Side-chain swaps in a nanobody against a PadR-domain protein

The target was a transcription regulator PadR N-terminal domain-containing protein.

Target sequence: MISADAIRGYIDLIVLSLLKRQPSYAYDLAKTITEVSDGEYTIKQTTLYTALKRLESAGLAASYAGVSDSGKSRTYYRLTSEGTAHLAAKVSEWEDTKTLIDRFAKGAH

Starting nanobody, numbered sequentially along the chain: QVQLQESGGGLVQAGSSLRLACAATGSIVRFDPMGWYRQAPGKQRGMVAIITSDGITYYADSVKGRFTISRDNAKNTVYLQMNSLKPEDTATYYCHAARKVSSSYNGNADNYWGQGTQVTVSS

Co-folded model of the target and the binder:
Amino acid sequence: MISADAIRGYIDLIVLSLLKRQPSYAYDLAKTITEVSDGEYTIKQTTLYTALKRLESAGLAASYAGVSDSGKSRTYYRLTSEGTAHLAAKVSEWEDTKTLIDRFAKGAH
Amino acid sequence: QVQLQESGGGLVQAGSSLRLACAATGSIVRFDPMGWYRQAPGKQRGMVAIITSDGITYYADSVKGRFTISRDNAKNTVYLQMNSLKPEDTATYYCHAARKVSSSYNGNADNYWGQGTQVTVSS
Repeated sequence: MISADAIRGYIDLIVLSLLKRQPSYAYDLAKTITEVSDGEYTIKQTTLYTALKRLESAGLAASYAGVSDSGKSRTYYRLTSEGTAHLAAKVSEWEDTKTLIDRFAKGAH
Repeated sequence: QVQLQESGGGLVQAGSSLRLACAATGSIVRFDPMGWYRQAPGKQRGMVAIITSDGITYYADSVKGRFTISRDNAKNTVYLQMNSLKPEDTATYYCHAARKVSSSYNGNADNYWGQGTQVTVSS
């Protein structure tokens, strides 16, 4: 069971990582998060829209008019150059954090 | 009055290359992104390749390593270099250009499509 509080600090990393894979719209992003997590995390729509707005406001993502595979017009989001650099930094920060925490968690079972 | 005109399609044998071009006219210079979609009979239109105004590229998994998208801003033209073509690449290829939408925009933005160019790859 994954805690919502534990995930909250990483929502930007999660969203940006998916936008690095391909441009996407909000509904498809939410679906993909559930799929990639094997159903262990389902993001609330309000949480996802807030994250997308924050990322766009910060210049880390940009929106455009796109067409889904089903032919529907959707607001798509993509990474910007700044978003690509930000994601790389956050992934590096995560790897350092994981390494640190593993040193303390090792053998605690 | 944005118009997208595709060229470069045709009938080729498997393993061949083609280069598609799409020229945009009509004074709109704020496309983001531009790209190519394809549709085979009985299938939904799917993304092939997209290039953003700042040069970020995306490809469908089925074409990675074989297709390369590029953009010539001076000519307002996007290109798709298609190498190592396979029969499953047979489709009508459509140029697409999207107008940039910001979070303060009402979300109504124009999608511009070419008329399509046929690519047929025989075995």

All structures and effects on binding described here were computed predictions, not measurements.

1. The first variant was I56V/G107N. The binder's I56, in CDR2, rested against target T80, while G107 in CDR3 had no steady contact. The predicted strength of binding grew greatly, and this variant became the parent. V56 touched both T80 and S81 of the target, N107 grazed target S73, and the binder's Y58 gained contact with target R78. The shorter valine may have let CDR2 settle closer, although neither swap was tested alone.

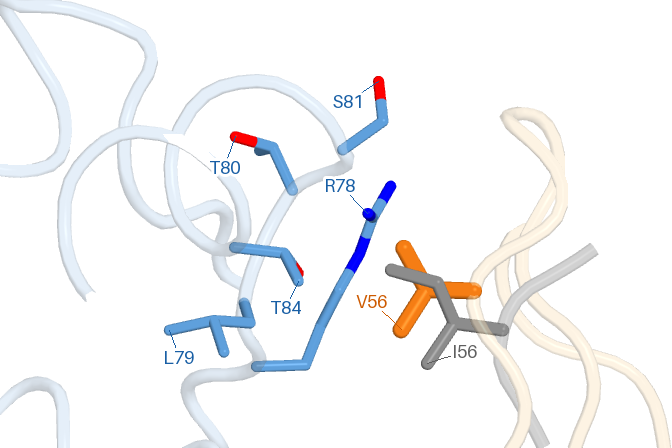
I56V near target T80 and S81, with the old side chain gray, the new one orange and target residues blue. These views use one predicted model apiece and draw its polar contacts as dashes; only those that persist from model to model count as bonds in the text.

2. P33E/R99K changed a CDR1 proline that lay against target Y64 and a CDR3 arginine that brushed target Y64 and A65. The variant's predicted affinity decreased sharply, and it was dropped. The model found no reliable placement for it. Glutamate may have been a poor substitute for a rigid, nonpolar ring beside the target's tyrosine.

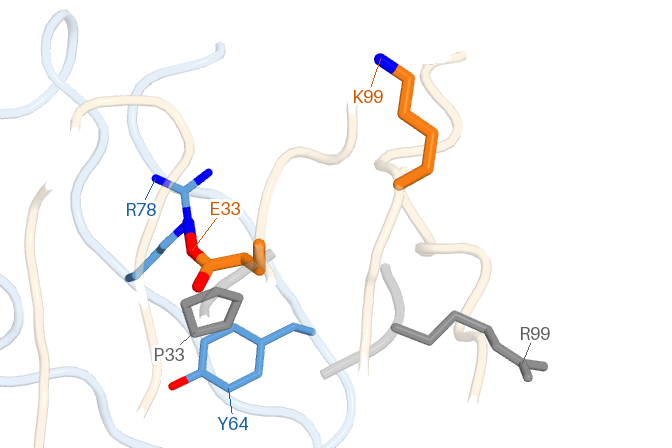
P33E/R99K with target Y64 and R78.

3. D32I/N106Y replaced the CDR1 aspartate that formed a salt bridge with target R78, and a CDR3 asparagine that touched target A65, S73 and R74 and hydrogen-bonded to the R74 backbone. Against the parent, the variant was modelled to bind far more weakly, so the parent stayed. Its position on the target was uncertain. Isoleucine cannot pair with arginine's positive charge, a plausible cost, and the bulky tyrosine may have added another.

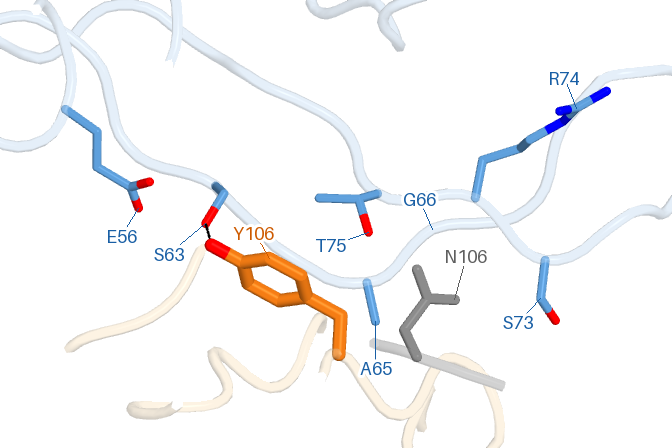
N106Y beside target A65, S73 and R74.

4. V56A/Y58L shrank two CDR2 residues. V56 sat against target T80 and S81, while Y58 contacted target R21, Q22, P23 and R78 and hydrogen-bonded to the backbone of L19 and L79. The computed verdict was greatly reduced binding, and the swaps were discarded. No dependable complex emerged. Leucine lacks both the flat ring and the hydroxyl of tyrosine, so it probably could not replace that combination of packing and hydrogen bonding.

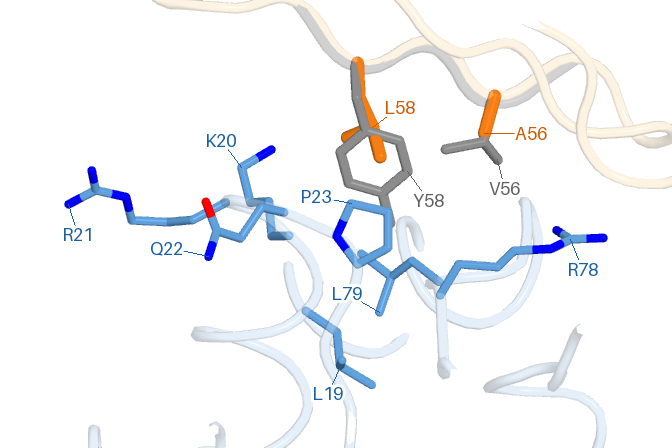
V56A/Y58L, overlaid on the parent's pose, near target L19, P23, R78 and L79.

5. P33Y/T52W/Y58M altered the binder's proline against target Y64, its CDR2 threonine against target R78, and its tyrosine bonded to the target backbone at L19 and L79. In a phrase, the prediction was much worse, and the parent was kept. The variant could not be placed with confidence. Large rings may have crowded the spaces that small residues had filled, while methionine offered no hydroxyl at position 58.

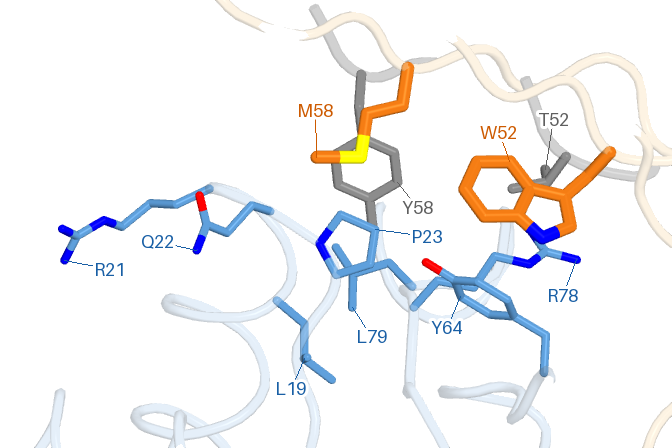
T52W and Y58M with target P23, Y64, R78 and L79.

6. D32E/D54G/Y58H changed both binder aspartates that paired with target R78, along with Y58. D54, in CDR2, also hydrogen-bonded to the side chain and backbone of target S81. With these swaps, the complex was expected to be far less stable, and they were not retained. No convincing binding arrangement was found. Glutamate preserved a charge at a different reach, glycine removed one, and histidine was probably too short to bond as tyrosine had.

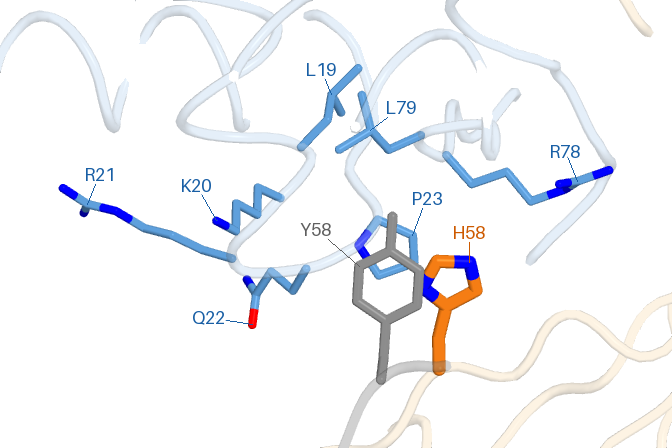
Y58H near target L19, Q22, P23 and L79.

7. V56Y/N111W put aromatic residues in place of the valine beside target T80 and S81 and a CDR3 asparagine lying against target G66 and V67. Predicted binding strength shrank drastically, leaving the parent in place. The model could not settle on a pose. Both original residues sat directly against the target, so there may have been too little room for large rings.

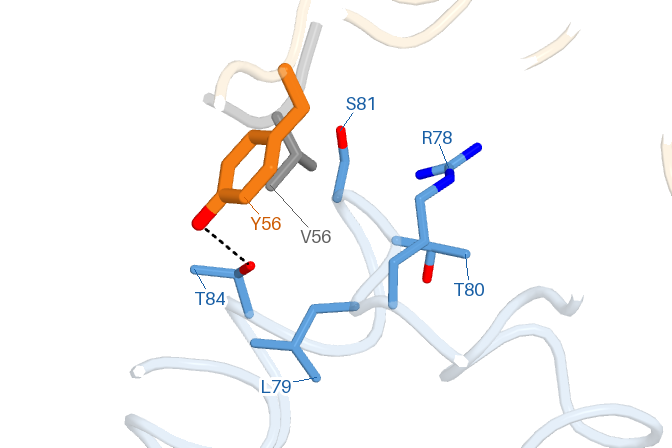
V56Y beside target T80, S81 and T84.

8. D32W/V56S replaced a binder salt-bridge partner of target R78 and the valine touching target T80 and S81. The variant's computed affinity decreased steeply, and it was set aside. Its docking was unresolved. Tryptophan gave up the negative charge and serine gave up nonpolar surface, and either loss could have mattered.

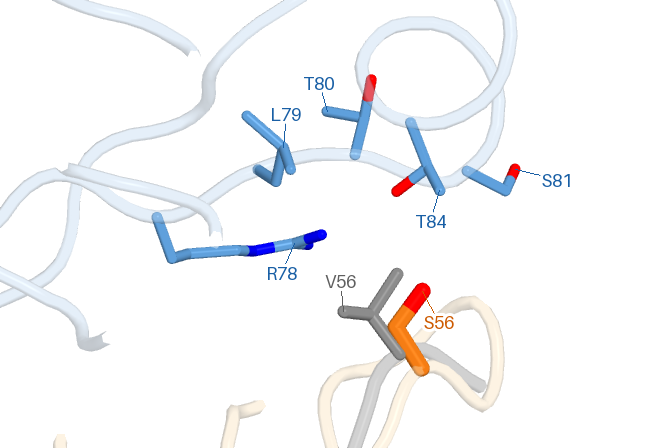
V56S, overlaid on the parent's pose, near target T80 and S81.

9. P33T/A98M changed two small binder residues, in CDR1 and CDR3, that both leaned on target Y64. Compared with the parent, the variant was predicted to bind much more weakly and went no further. It had no trustworthy pose. The fit around Y64 may have depended on compact neighbours, with methionine too long and threonine lacking proline's backbone constraint.

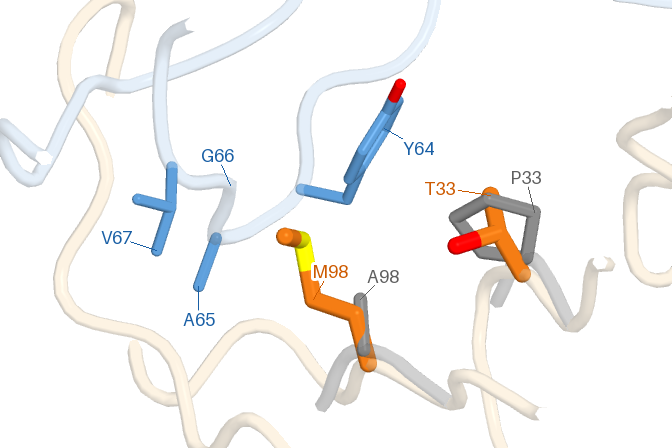
P33T/A98M, overlaid on the parent's pose, near target Y64 and A65.

10. Y105I/N111H involved two CDR3 residues: Y105 just grazed target T75, and N111 lay against target G66 and V67. The predicted verdict was essentially unchanged binding, so the parent remained. I105 made no lasting contact, and H111 touched target A65 instead. The tyrosine had apparently contributed little, and histidine seemed to trade one modest contact with the strand for another.

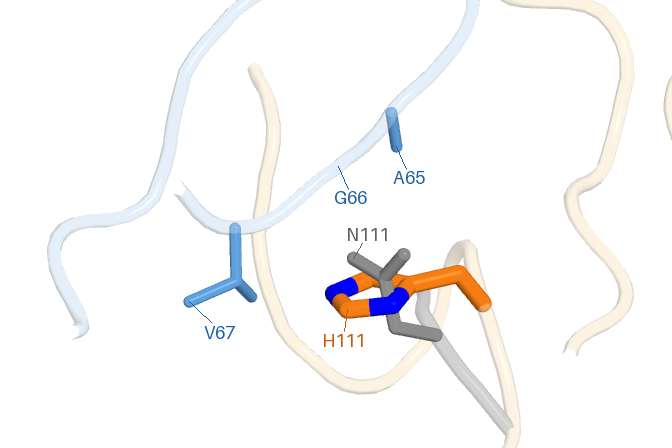
N111H along target A65, G66 and V67.

11. T52L/N106S/N111Q changed the binder's threonine against target R78, its asparagine bonded to the backbone of target R74, and its asparagine beside target G66 and V67. In a word, the prediction was worse, and the variant was dropped. The binder shifted: L52 touched target Y64 and R78, S106 lost contact, and Q111 hydrogen-bonded to target S73. Binder Y37 and I50 gained contacts with target V67 and Y64, respectively. However, the binder lost D32's salt bridge to R78 and D54's hydrogen bonds to S81. The larger leucine may have displaced these polar partners, at a cost the added packing did not repay.

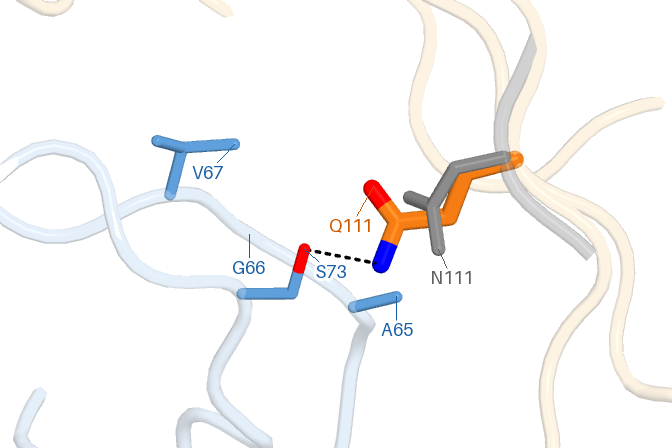
N111Q near target G66, V67 and S73, with the parent overlaid on the new pose.

12. T52R/V56M/Y58R lengthened three CDR2 side chains that between them touched target R78, T80, S81 and the R21–P23 stretch. The resulting complex was predicted to be much less stable, and the parent stood. No credible pose was obtained. The new arginines would have brought positive charge near target R78 and R21, probably causing repulsion on top of the loss of the tyrosine.

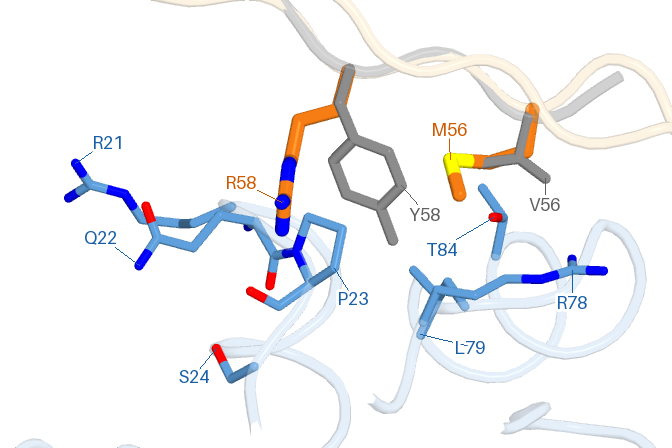
V56M and Y58R, overlaid on the parent's pose, near target R21, P23 and R78.

13. I50L/N106D/N111Q altered a CDR2 isoleucine that lightly touched target P23 and Y64, the asparagine bonded to target R74, and the asparagine against target G66 and V67. The modelled strength of binding grew, making this the new parent. L50 kept the same light contacts and D106 had no steady ones, while Q111 lay along target A65 and G66 and hydrogen-bonded to the G66 backbone. Glutamine's extra reach may have helped, but variant 11 had also carried it, so any benefit seemed to depend on the accompanying swaps. The contacts of N106 were evidently dispensable here.

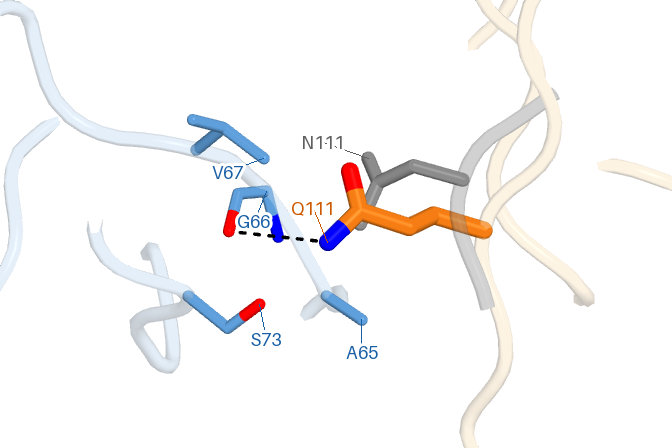
N111Q beside target A65, G66 and V67.

14. A109I/Q111H replaced a CDR3 alanine that brushed target A65 and the glutamine bonded to the backbone of target G66. The variant's predicted affinity decreased, and it was not carried forward. I109 and H111 both rested against A65, and binder Q44 and L50 gained packing with target S70 and Y64, respectively. The hydrogen bond to G66 was gone, which may have outweighed those gains.

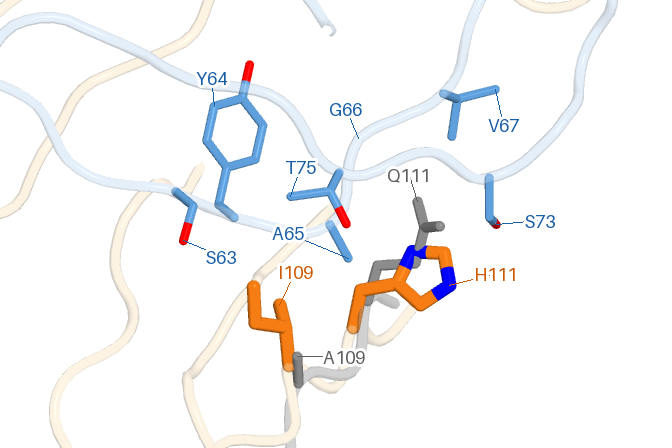
A109I/Q111H near target A65 and G66.

15. D32W/D110F exchanged two binder aspartates for aromatic residues. D32 paired with target R78, while D110 in CDR3 only skimmed target A65. Relative to the parent, the variant was expected to bind far more weakly, and it was discarded. The model again gave no reliable complex. Sharing D32W with variant 8 made the lost salt bridge a likely cause, though D110F could also have contributed.

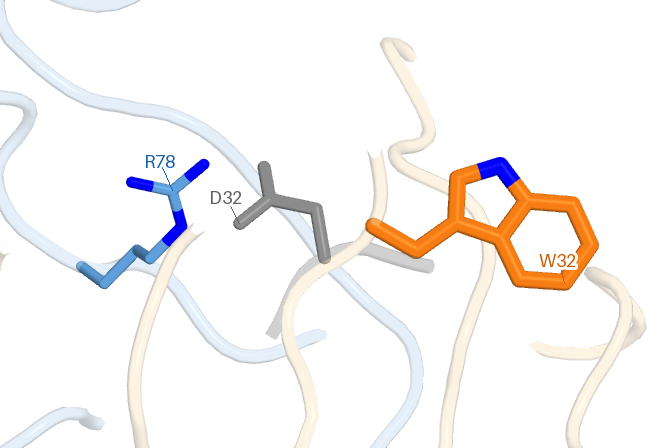
D32W with target R78.

16. S53R/S104E changed a CDR2 serine that grazed target R78 and a CDR3 serine that touched target Y77. S104 also hydrogen-bonded to target E56 and, through its own backbone, to E56 and S63. The computed verdict was reduced binding, so the parent was retained. R53 found no steady partner, and E104 hydrogen-bonded to target Y49 instead. A longer, negatively charged side chain was probably unwelcome beside the acidic E56.

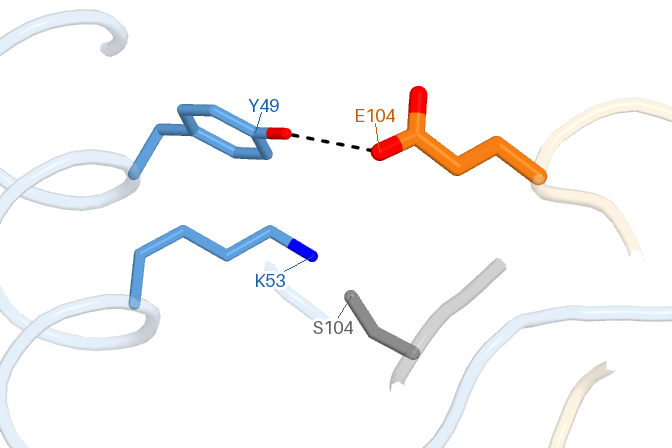
S104E near target Y49 and K53, with the parent overlaid on the new pose.

17. Y105P/D106N changed adjacent CDR3 residues, neither of which steadily touched the target in this parent, and restored the original asparagine at 106. Summed up in a word, the prediction was better, and the variant became the parent. P105 nestled against target S63, Y64, A65 and T75, while N106 brushed A65. The binder's N107 now lay against target S73 and R74 and hydrogen-bonded to the backbone of T75. Proline may have held the loop in a shape that suited these strands, although its effect was not separated from that of D106N.

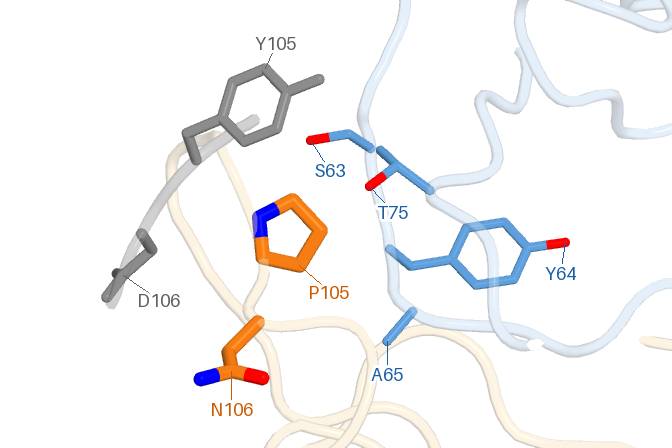
Y105P/D106N near target S63, Y64, A65 and T75, with the previous parent overlaid on the new pose.

18. A98G/S103R/N107G altered three CDR3 residues. A98 rested on target Y64, S103 lightly touched target E56 and S63, and N107 lay along target S73–T75, hydrogen-bonding to the side chain and backbone of T75. With these swaps, the complex was computed to be far less stable, and the parent was kept. G98 merely grazed target A65, R103 grazed target S57, and G107 had no steady contact. Binder H96 also lost its hold on target Y64 and A65, and P105 left target S63. The glycines probably both removed useful contacts and loosened the loop.

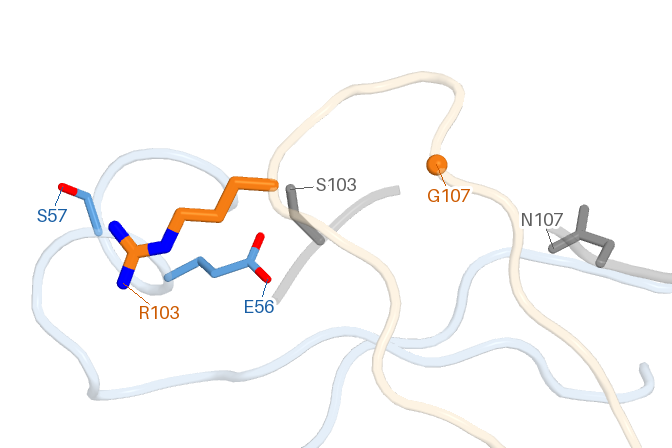
S103R and N107G with target E56 and S57, with the parent overlaid on the new pose.

19. D32N/P33L changed the CDR1 pair that met target R78 and Y64, respectively. Predicted binding strength shrank markedly, and the variant was dropped. N32 formed a hydrogen bond to R78 in place of the salt bridge, and L33 still touched Y64. Binder L50 and V101 gained contacts with target P23 and Y64, respectively, but H96 lost target Y64 and A65, and P105 lost target S63. The neutral amide was probably a weaker partner for arginine, and leucine may have disturbed the CDR3 residues around Y64.

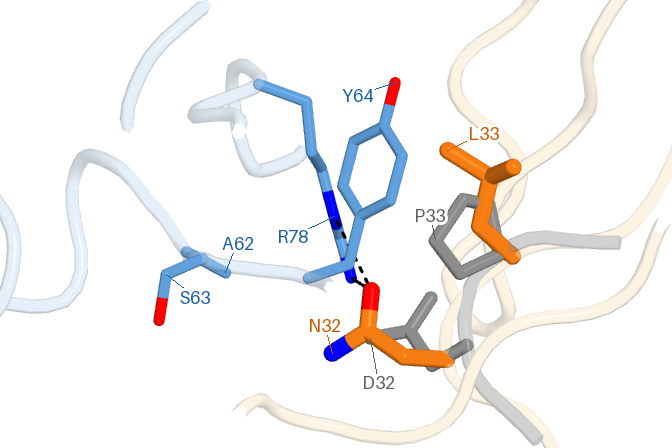
D32N/P33L beside target Y64 and R78.

The best design overall was variant 17, which differed from the start by I50L/I56V/Y105P/G107N/N111Q. It was predicted to bind far better than the starting nanobody, with a confidently modelled interface.

Final sequence: QVQLQESGGGLVQAGSSLRLACAATGSIVRFDPMGWYRQAPGKQRGMVALITSDGVTYYADSVKGRFTISRDNAKNTVYLQMNSLKPEDTATYYCHAARKVSSSPNNNADQYWGQGTQVTVSS

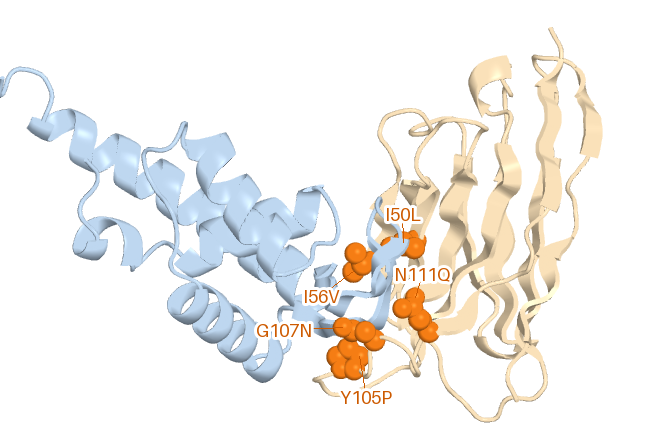
The final complex, with the target pale blue, the binder pale orange and side chains that differ from the start as orange spheres.

For this target, the predictions favored binder aspartates at 32 and 54 to pair with target R78, with D54 also bonding to target S81. They favored a small threonine at 52 against R78, valine at 56 against target T80 and S81, and tyrosine at 58 to cover target R21–P23 and reach the backbone of L19 and L79. Around target Y64, they favored the binder's compact P33 and A98, together with H96 and P105. Along the target's strands, they favored amide side chains able to hydrogen-bond: binder N107 to T75, N108 to S73, and Q111 to G66 and S73. Framework residues Q44 and W113 completed the interface against target D69 and V67.

The predictions went against removing the acids or adding positive charge near target R78, replacing binder P33 or Y58, putting bulky residues at binder positions 52, 56 or 98, stripping CDR3 contacts down to glycine, and placing an acid beside target E56. Extra packing generally did not compensate when salt bridges or backbone hydrogen bonds were lost. Because every variant combined swaps, these position-by-position preferences remained inferences.